Antibody variants against the E9imm peptide

The target is the E9imm peptide from Actinomycetes: MLDITRAELIELVRRVMAADEDTDTYLQLLDTRTPHPAIADLIFHPPIELRDASAEQIVDAALSYRPIVL

The starting antibody Fv, with its heavy (H:) and light (L:) chains each numbered sequentially: VH: EVQLLESGGGLVQPGGSLRLSCAASGFTFRYHDMSWVRQAPGKGLEWVSAINGNGGSTYYADSVKGRFTISRDNSKNTLYLQMNSLRAEDTAVYYCAKGYRPSYGFKFWGQGTLVTVSS VL: DIQMTQSPSSLSASVGDRVTITCRASQSIDYYLNWYQQKPGKAPKLLIYAADKLRSGVPSRFSGSGSGTDFTLTISSLQPEDFATYYCQQGYSPTYTFGQGTKVEIK

Here is the predicted structure of the unmutated complex.
Amino acid sequence: MLDITRAELIELVRRVMAADEDTDTYLQLLDTRTPHPAIADLIFHPPIELRDASAEQIVDAALSYRPIVL
Amino acid sequence: EVQLLESGGGLVQPGGSLRLSCAASGFTFRYHDMSWVRQAPGKGLEWVSAINGNGGSTYYADSVKGRFTISRDNSKNTLYLQMNSLRAEDTAVYYCAKGYRPSYGFKFWGQGTLVTVSS
Amino acid sequence: DIQMTQSPSSLSASVGDRVTITCRASQSIDYYLNWYQQKPGKAPKLLIYAADKLRSGVPSRFSGSGSGTDFTLTISSLQPEDFATYYCQQGYSPTYTFGQGTKVEIK
């Protein structure tokens, strides 16, 4: 479990989605606080079911990610 | 401060091969899509290729598909363009470029490296 | 590929003139349209992104408008440093296609 709230993660994603400043620190926090292995790609190249997704939907997808273990 | 530095350009004969590199610094390389953009002498800008931050997806202009391969080494902060089966029309200055988001254009450009394909 | 067509290909103008350049996409690109300035021997410089958003440090005499397929770059009062070539570029989907460019020359 990560120490950051869902609301805080949503605000980080909103900042990254605006993409008008350097957001590497925000991406680093998202990368370390969610199980998703490629958070920048999720935000910038979402799968079709998440196209036009809100920041909330992106965060929920990132938090619910389950890697396929082989 | 973001810095992009291309290298590997030069003179090559038609049908030849060349590999371009772009050394990146000042940002977390693996978070960012990277593109190659070229400009033939006296001509306009042509987008060539792009690659996702993690390297999982690659994209090519129709004019280079099957001949050029984009790749990246995130441990070395380096972007590559392998150019095979080179043609005279590939003669151009090649830039590596990035933005904070590819949909919002390229804020950062290297100085470019010249590729000349001539018999 | 989404094709981007600029008009005009070139224009001549005087300092102080209002300059308008248009860009048309072959399909809707929503608002994902970027504008660049390029001077000889230099890499392009991003001016406007997302159709109408001005990059930090870009003079306010530059503005963008449009959505869908038709877009406009306006320079409200041309300055000596604005003589350059301008490109539009779609950011909607790869292959991030550029327009052919518009050269703005001194009259």
């Amino acid at each position: 479990m990560l120490d950051i709230t869902r609301a805080e993660l949503i605000e980080l994603v909103r900042r990254v989605m605006a993409a008008d400043e350097d957001t590497d620190t925000y991406l680093q926090l998202l990368d370390t606080r969610t199980p998703h292995p490629a958070i920048a790609d999720l935000i910038f190249h979402p799968p079709i079911e998440l196209r036009d997704a809100s920041a909330e939907q992106i965060v929920d997808a990132a938090l619910s990610y389950r890697p396929i273990v082989l | 401060e973001v810095q992009l530095l291309e290298s590997g350009g030069g003179l090559v004969q038609p049908g030849g091969s060349l590999r371009l590199s772009c050394a990146a610094s000042g940002f977390t390389f693996r978070y960012h899509d990277m593109s190659w953009v070229r400009q033939a002498p006296g001509k306009g800008l042509e987008w060539v290729s792009a690659i996702n931050g993690n390297g999982g997806s690659t994209y090519y202009a129709d004019s280079v598909k099957g001949r050029f391969t984009i790749s990246r080494d995130n441990s070395k902060n380096t972007l590559y363009l392998q150019m095979n089966s080179l043609r005279a029309e590939d003669t151009a200055v090649y830039y590596c470029a990035k933005g904070y988001r590819p949909s919002y254009g390229f804020k950062f450009w290297g100085q470019g490296t010249l590729v000349t394909v001539s018999s | 590929d989404i094709q981007m067509t600029q008009s005009p290909s070139s224009l001549s103008a005087s300092v102080g003139d209002r300059v308008t350049i248009t860009c048309r996409a072959s399909q809707s690109i929503d608002y994902y349209l970027n504008w660049y300035q390029q001077k000889p021997g230099k890499a392009p410089k991003l001016l406007i992104y997302a159709a109408d958003k001005l990059r930090s440090g870009v003079p306010s005499r530059f503005s963008g408008s449009g959505s869908g397929t038709d877009f406009t770059l306006t320079i409200s009062s041309l300055q000596p440093e604005d003589f350059a070539t301008y490109y539009c570029q779609q950011g909607y989907s790869p292959t991030y296609t550029f327009g052919q460019g518009t050269k703005v020359e001194i009259k």

All structures and effects on binding here are computational judgments from a model of the interface, not measurements.

Variant 1. What does H:p.Gly53Tyr do, given that this CDR-H2 glycine only grazes target Asp41? Prediction: The variant is expected to be a far weaker binder than the starting design, which remains the incumbent. The model cannot place it on the target with confidence. There may be too little room here for an aromatic ring.

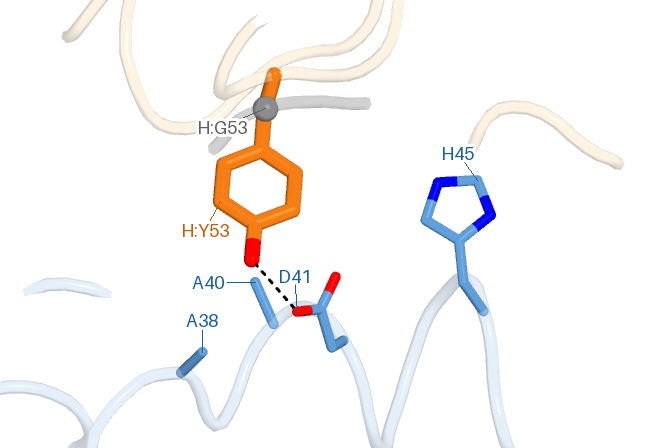
H:p.Gly53Tyr beside target Ala38, Ala40, Asp41 and His45, with the old side chain gray, the new one orange and target residues blue. Only one of the repeated predictions is pictured each time, with dashes for its possible hydrogen bonds; the text follows the consensus of the predictions, so the two can differ.

Variant 2. In CDR-H2, H:Asn52 rests against target His45. What follows from H:p.Asn52Tyr? Prediction: Predicted affinity rises, and this variant becomes the incumbent. The tyrosine keeps the contact with target His45 and adds a hydrogen bond to it. Its broad ring probably suits the flat histidine better than a short amide does.

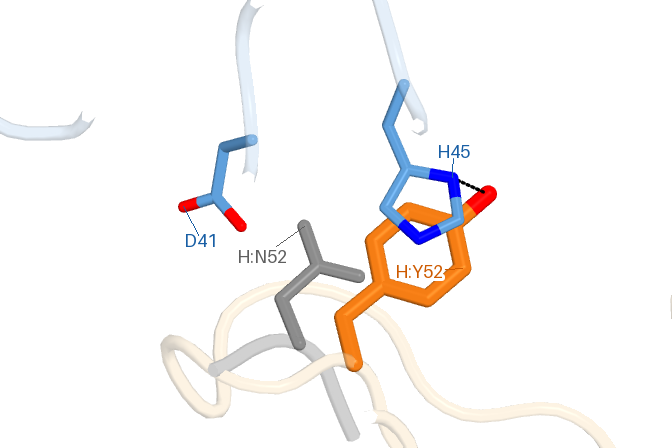
H:p.Asn52Tyr with target Asp41 and His45.

Variant 3. In CDR-H1, H:Arg30 forms a salt bridge with target Asp31, and H:His32 hydrogen-bonds to target Asp24. How does H:p.Arg30Ser + H:p.His32Gln fare? Prediction: Predicted binding is much weaker, so the incumbent stays. Neither new residue keeps a steady contact, while H:Tyr31 loses touch with target Asp24 and H:Tyr100 with target Ala19. Giving up polar bonds to the acidic helix is a likely cause, though the cost cannot be divided between the edits.

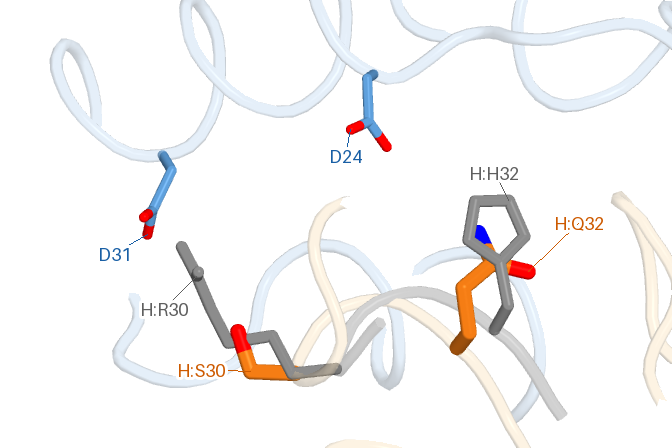
H:p.Arg30Ser + H:p.His32Gln with target Asp24 and Asp31.

Variant 4. What happens with H:p.Tyr52Ser + H:p.Ser103Glu? The tyrosine lies against target His45 and hydrogen-bonds to it, while the CDR-H3 serine has no lasting contact. Prediction: The pair is predicted to destabilize the complex greatly and is dropped. The antibody shifts on the target, H:Ser52 only brushes target Asp41 and His45, and H:Glu103 finds no partner. The lost ring, the extra negative charge near an acidic target, or both could be responsible.

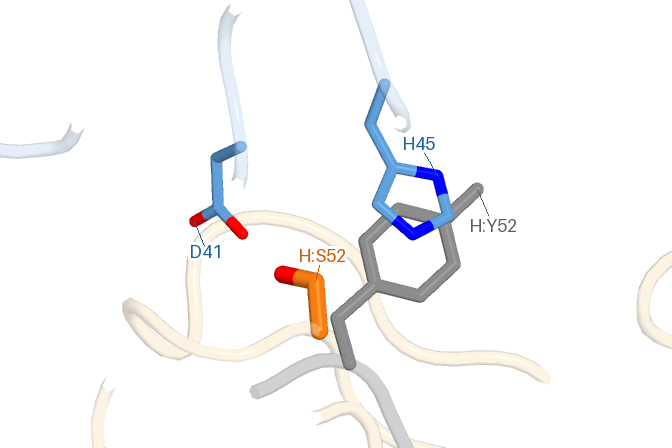
H:p.Tyr52Ser with target Asp41 and His45.

Variant 5. In CDR-H1, H:Thr28 sits against target Asp24, hydrogen-bonding to it through backbone and side chain, and H:Asp33 hydrogen-bonds to target His45. What is the effect of H:p.Thr28Tyr + H:p.Asp33Val? Prediction: Predicted affinity falls sharply, and the incumbent holds. No reliable binding arrangement emerges. Tyrosine might crowd the helix, and valine cannot replace the aspartate's hydrogen bond, but neither edit is tested alone.

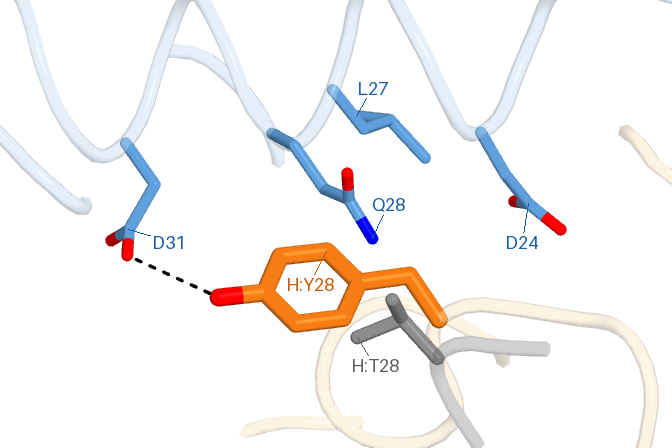
H:p.Thr28Tyr with target Asp24, Leu27, Gln28 and Asp31.

Variant 6. H:Tyr31 of CDR-H1 lies across target Asp24, Leu27, Gln28, Asp31 and Ala40, with a hydrogen bond to target Asp31. What does H:p.Tyr31Gly do? Prediction: This is expected to be a much weaker binder and is set aside. Its position on the target becomes uncertain. Glycine removes both ring and hydroxyl, which suggests that the tyrosine anchors the loop to this helical surface.

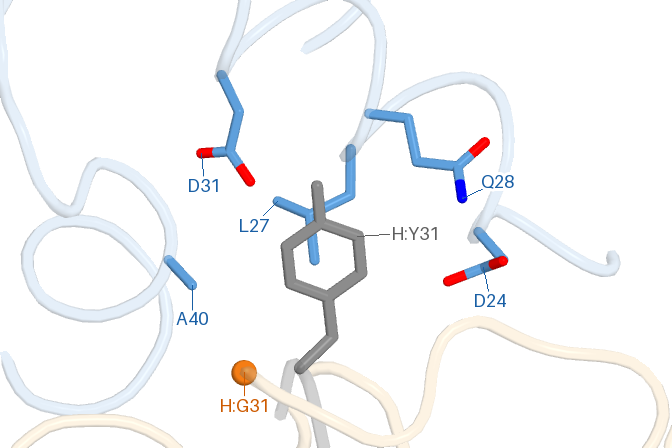
H:p.Tyr31Gly with target Asp24, Leu27, Gln28, Asp31 and Ala40.

Variant 7. In CDR-H3, H:Arg101 hydrogen-bonds to the backbone of target Met17 and leans on target Ala19 and Phe44. How does H:p.Arg101Glu compare? Prediction: Predicted affinity decreases, and the incumbent is kept. Glutamate still touches target Ala19 and Phe44, but the bond to target Met17 is gone. A carboxylate cannot donate a hydrogen bond to a backbone carbonyl, and its charge probably suits this acidic target poorly.

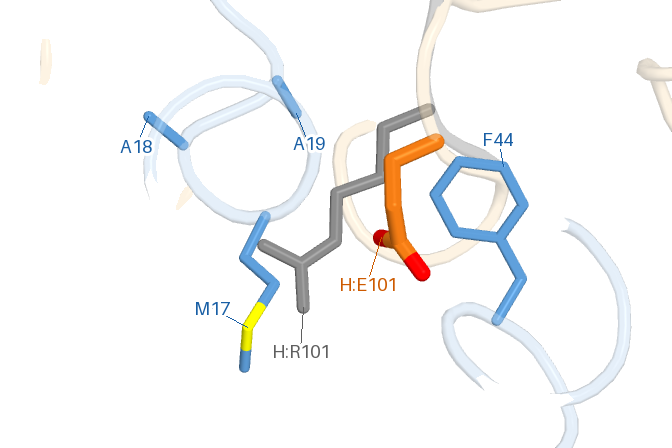
H:p.Arg101Glu with target Met17, Ala18, Ala19 and Phe44.

Variant 8. What comes of H:p.Tyr31His, which puts a different ring where tyrosine spans target Asp24, Leu27, Gln28, Asp31 and Ala40? Prediction: The edit is predicted to destabilize the complex severely and is not kept. The model settles on no trustworthy placement. Aromatic character alone seems insufficient, perhaps because histidine is shorter and more polar than tyrosine.

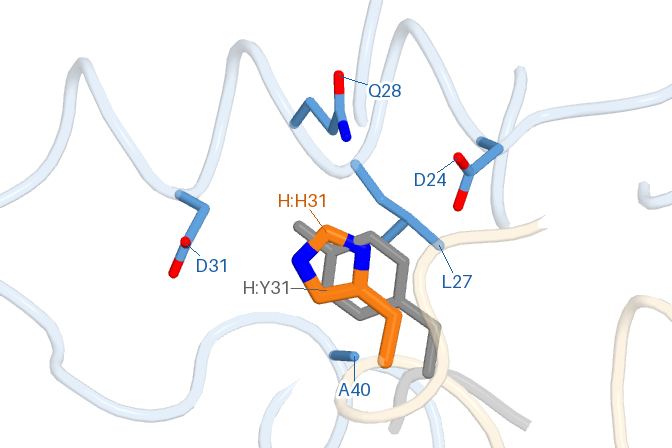
H:p.Tyr31His with target Asp24, Leu27, Gln28, Asp31 and Ala40.

Variant 9. The framework residue L:Tyr49 makes only glancing contact with target Asp20. What does L:p.Tyr49Val bring? Prediction: Predicted binding is stronger, making this the new incumbent. Valine has no steady contact of its own, but L:Arg55 in CDR-L2 now rests against target Asp20. The effect looks indirect: the smaller side chain may give the arginine room to approach the target's acidic loop.

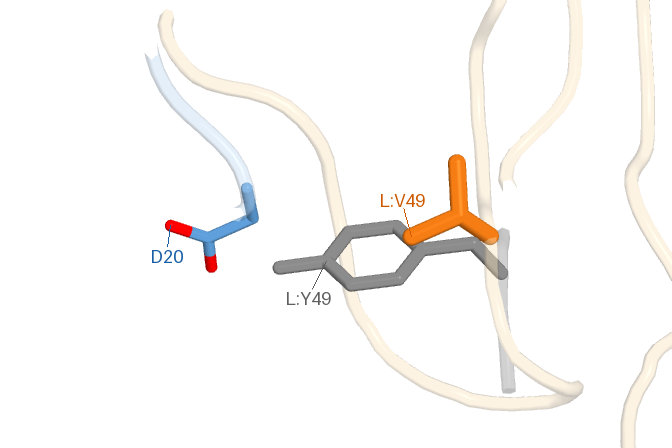
L:p.Tyr49Val with target Asp20.

Variant 10. H:Tyr31 covers the target helix from Asp24 to Asp31 and reaches target Ala40, while H:Tyr52 engages target His45. How does H:p.Tyr31His + H:p.Tyr52Ser fare? Prediction: Predicted affinity falls a long way, leaving the incumbent in place. H:His31 hydrogen-bonds to target Asp24 and Asp31 and touches target Leu27 and Gln28, but not Ala40. H:Ser52 hydrogen-bonds to target Asp41 and touches target His45. Nearby, backbone bonds from H:Gly53 and H:Asn54 to target Asp41 replace the asparagine's side-chain bond, and H:Pro102 leaves target His45. New hydrogen bonds apparently do not make up for the lost tyrosine surface.

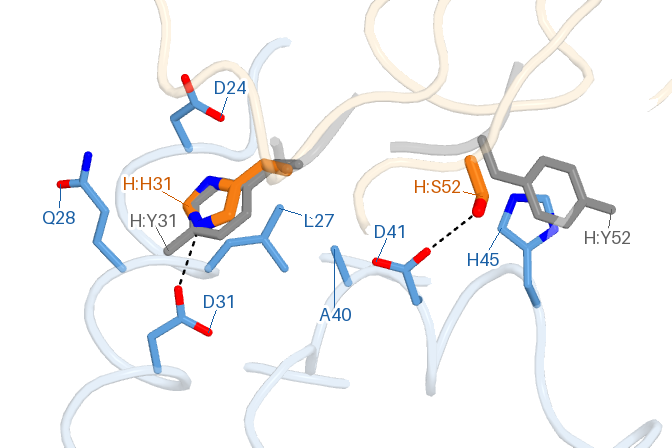
H:p.Tyr31His + H:p.Tyr52Ser with target Asp24, Leu27, Gln28, Asp31, Ala40, Asp41 and His45.

Variant 11. In the incumbent, H:Thr28 hydrogen-bonds to target Gln28 and, through its backbone, to target Asp24, while H:Gly53 has no steady contact. What follows from H:p.Thr28Leu + H:p.Gly53Ala? Prediction: The pair is predicted to stabilize the complex, and both edits pass into a new incumbent. Leucine keeps the backbone bond and nestles against target Asp24 and Gln28, though H:Tyr31 loses contact with target Asp24. Alanine just reaches target Asp41. Better coverage of the helix or a stiffer CDR-H2 could explain the gain, and neither edit can be credited alone.

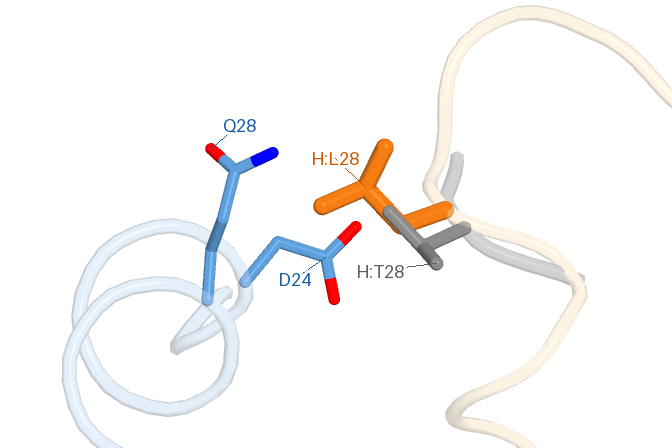
H:p.Thr28Leu with target Asp24 and Gln28.

Variant 12. L:Ser93 in CDR-L3 has no lasting contact with the target. What does L:p.Ser93Asn do? Prediction: Predicted affinity is essentially unchanged, and the incumbent stays. Asparagine makes no steady contact either, so this position probably lies too far from the target for the swap to matter.

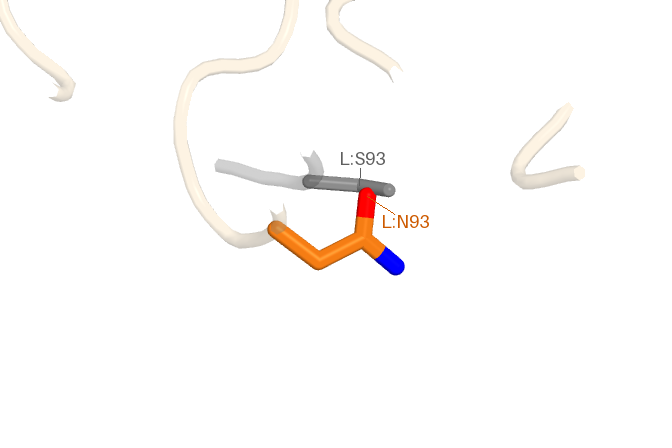
L:p.Ser93Asn, with no target residue near enough to be drawn.

Variant 13. H:Arg30 now only skims target Gln28 and Asp31, while H:Tyr31 lies on target Leu27, Gln28, Asp31 and Ala40 and hydrogen-bonds to that aspartate. What is the effect of H:p.Arg30His + H:p.Tyr31Asn? Prediction: Predicted binding is far weaker, and neither edit is kept. Histidine has no stable contact, and asparagine only hydrogen-bonds to target Asp24 and touches target Leu27. The earlier replacements of H:Tyr31 make its loss the likelier cause, though the other edit may contribute.

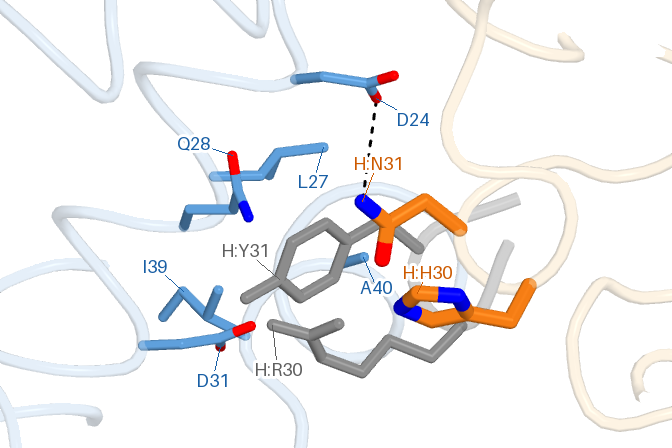
H:p.Arg30His + H:p.Tyr31Asn with target Asp24, Leu27, Gln28, Asp31, Ile39 and Ala40.

Variant 14. How does H:p.Tyr52Trp compare, given that the tyrosine both lies against target His45 and hydrogen-bonds to it? Prediction: The variant is expected to bind about as well as the incumbent, which is retained. Tryptophan stays against target His45 without the hydrogen bond. This suggests that aromatic surface matters more than that bond, or that the larger ring compensates for it.

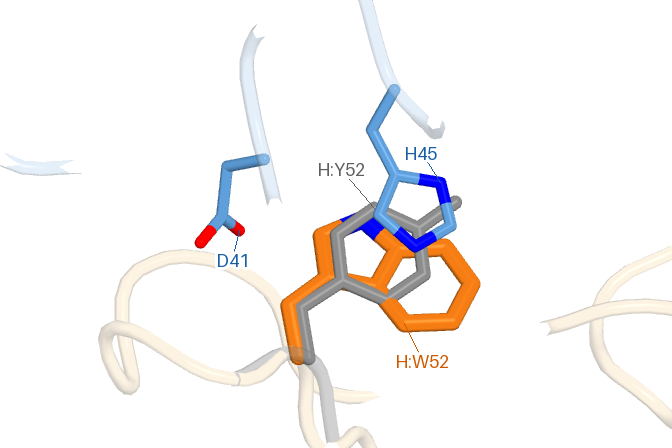
H:p.Tyr52Trp with target Asp41 and His45.

Variant 15. H:Arg30 brushes target Gln28 and Asp31, and H:Tyr100 of CDR-H3 lies along the target loop at Asp20, Glu21 and Asp22. What comes of H:p.Arg30Lys + H:p.Tyr100Gln? Prediction: This is expected to be a weaker binder, so the incumbent remains. Lysine forms a salt bridge with target Asp31. Glutamine touches target Asp20 and hydrogen-bonds to its backbone, but misses target Glu21 and Asp22. Reduced coverage of the loop may outweigh the new polar bonds, although the edits are not tested separately.

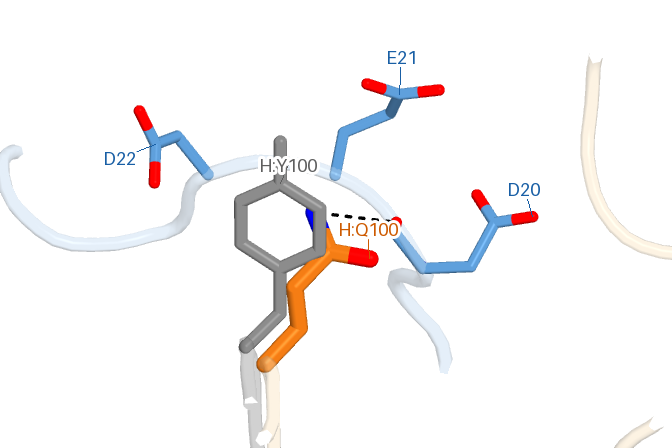
H:p.Tyr100Gln with target Asp20, Glu21 and Asp22.

Variant 16. What does H:p.Tyr52Glu do where tyrosine contacts and hydrogen-bonds to target His45? Prediction: Predicted affinity decreases, and the edit is discarded. Glutamate keeps both interactions but brings its negative charge close to target Asp41. H:Pro102 loses target His45, while H:Tyr104 and L:Arg55 gain contacts with target Ala19. Charge repulsion and the missing ring are plausible reasons.

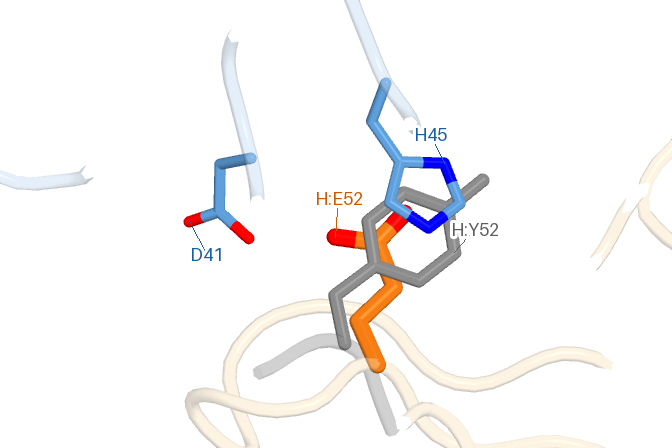
H:p.Tyr52Glu with target Asp41 and His45.

The best design overall is variant 11, which carries H:p.Thr28Leu + H:p.Asn52Tyr + H:p.Gly53Ala + L:p.Tyr49Val. Its interface is modelled with confidence, and its predicted binding is far stronger than that of the starting design.

Its sequence is: VH: EVQLLESGGGLVQPGGSLRLSCAASGFLFRYHDMSWVRQAPGKGLEWVSAIYANGGSTYYADSVKGRFTISRDNSKNTLYLQMNSLRAEDTAVYYCAKGYRPSYGFKFWGQGTLVTVSS VL: DIQMTQSPSSLSASVGDRVTITCRASQSIDYYLNWYQQKPGKAPKLLIVAADKLRSGVPSRFSGSGSGTDFTLTISSLQPEDFATYYCQQGYSPTYTFGQGTKVEIK

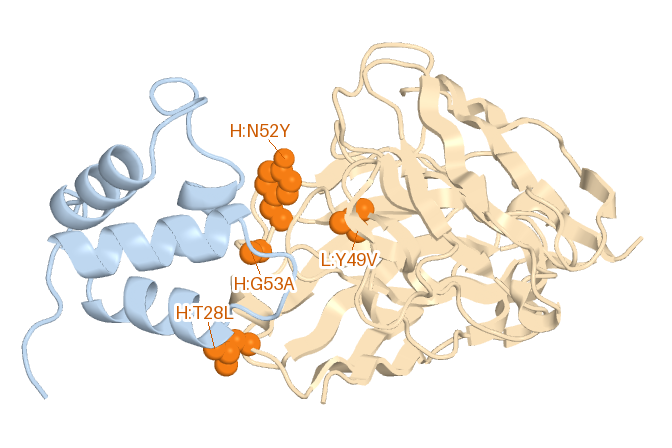
The whole final complex, with the target pale blue, the binder pale orange and the side chains that differ from the start as orange spheres.

Against this target, the predictions favor an interface carried mainly by the heavy chain. On the helix bearing target Asp24, Leu27, Gln28 and Asp31, they favor tyrosine at H:31, since every variant replacing it has much weaker predicted binding. Beside it, H:His32 hydrogen-bonds to target Asp24, and H:Leu28 adds nonpolar contact while keeping a backbone bond.

At target His45, the predictions favor a large aromatic residue at H:52, either tyrosine or tryptophan, and a small one at H:53. H:Asp33 and H:Pro102 also meet target His45, and H:Asn54 hydrogen-bonds to target Asp41. Around the acidic loop, they favor keeping a broad ring at H:100 and arginine at H:101 to reach the backbone of target Met17. A smaller side chain at L:49 seems to help L:Arg55, which forms a salt bridge with target Asp20 in the final model.

The predictions argue against tyrosine at H:53, glutamate at H:52 or H:101, and trading the interface tyrosines for smaller polar residues, even when those make new hydrogen bonds.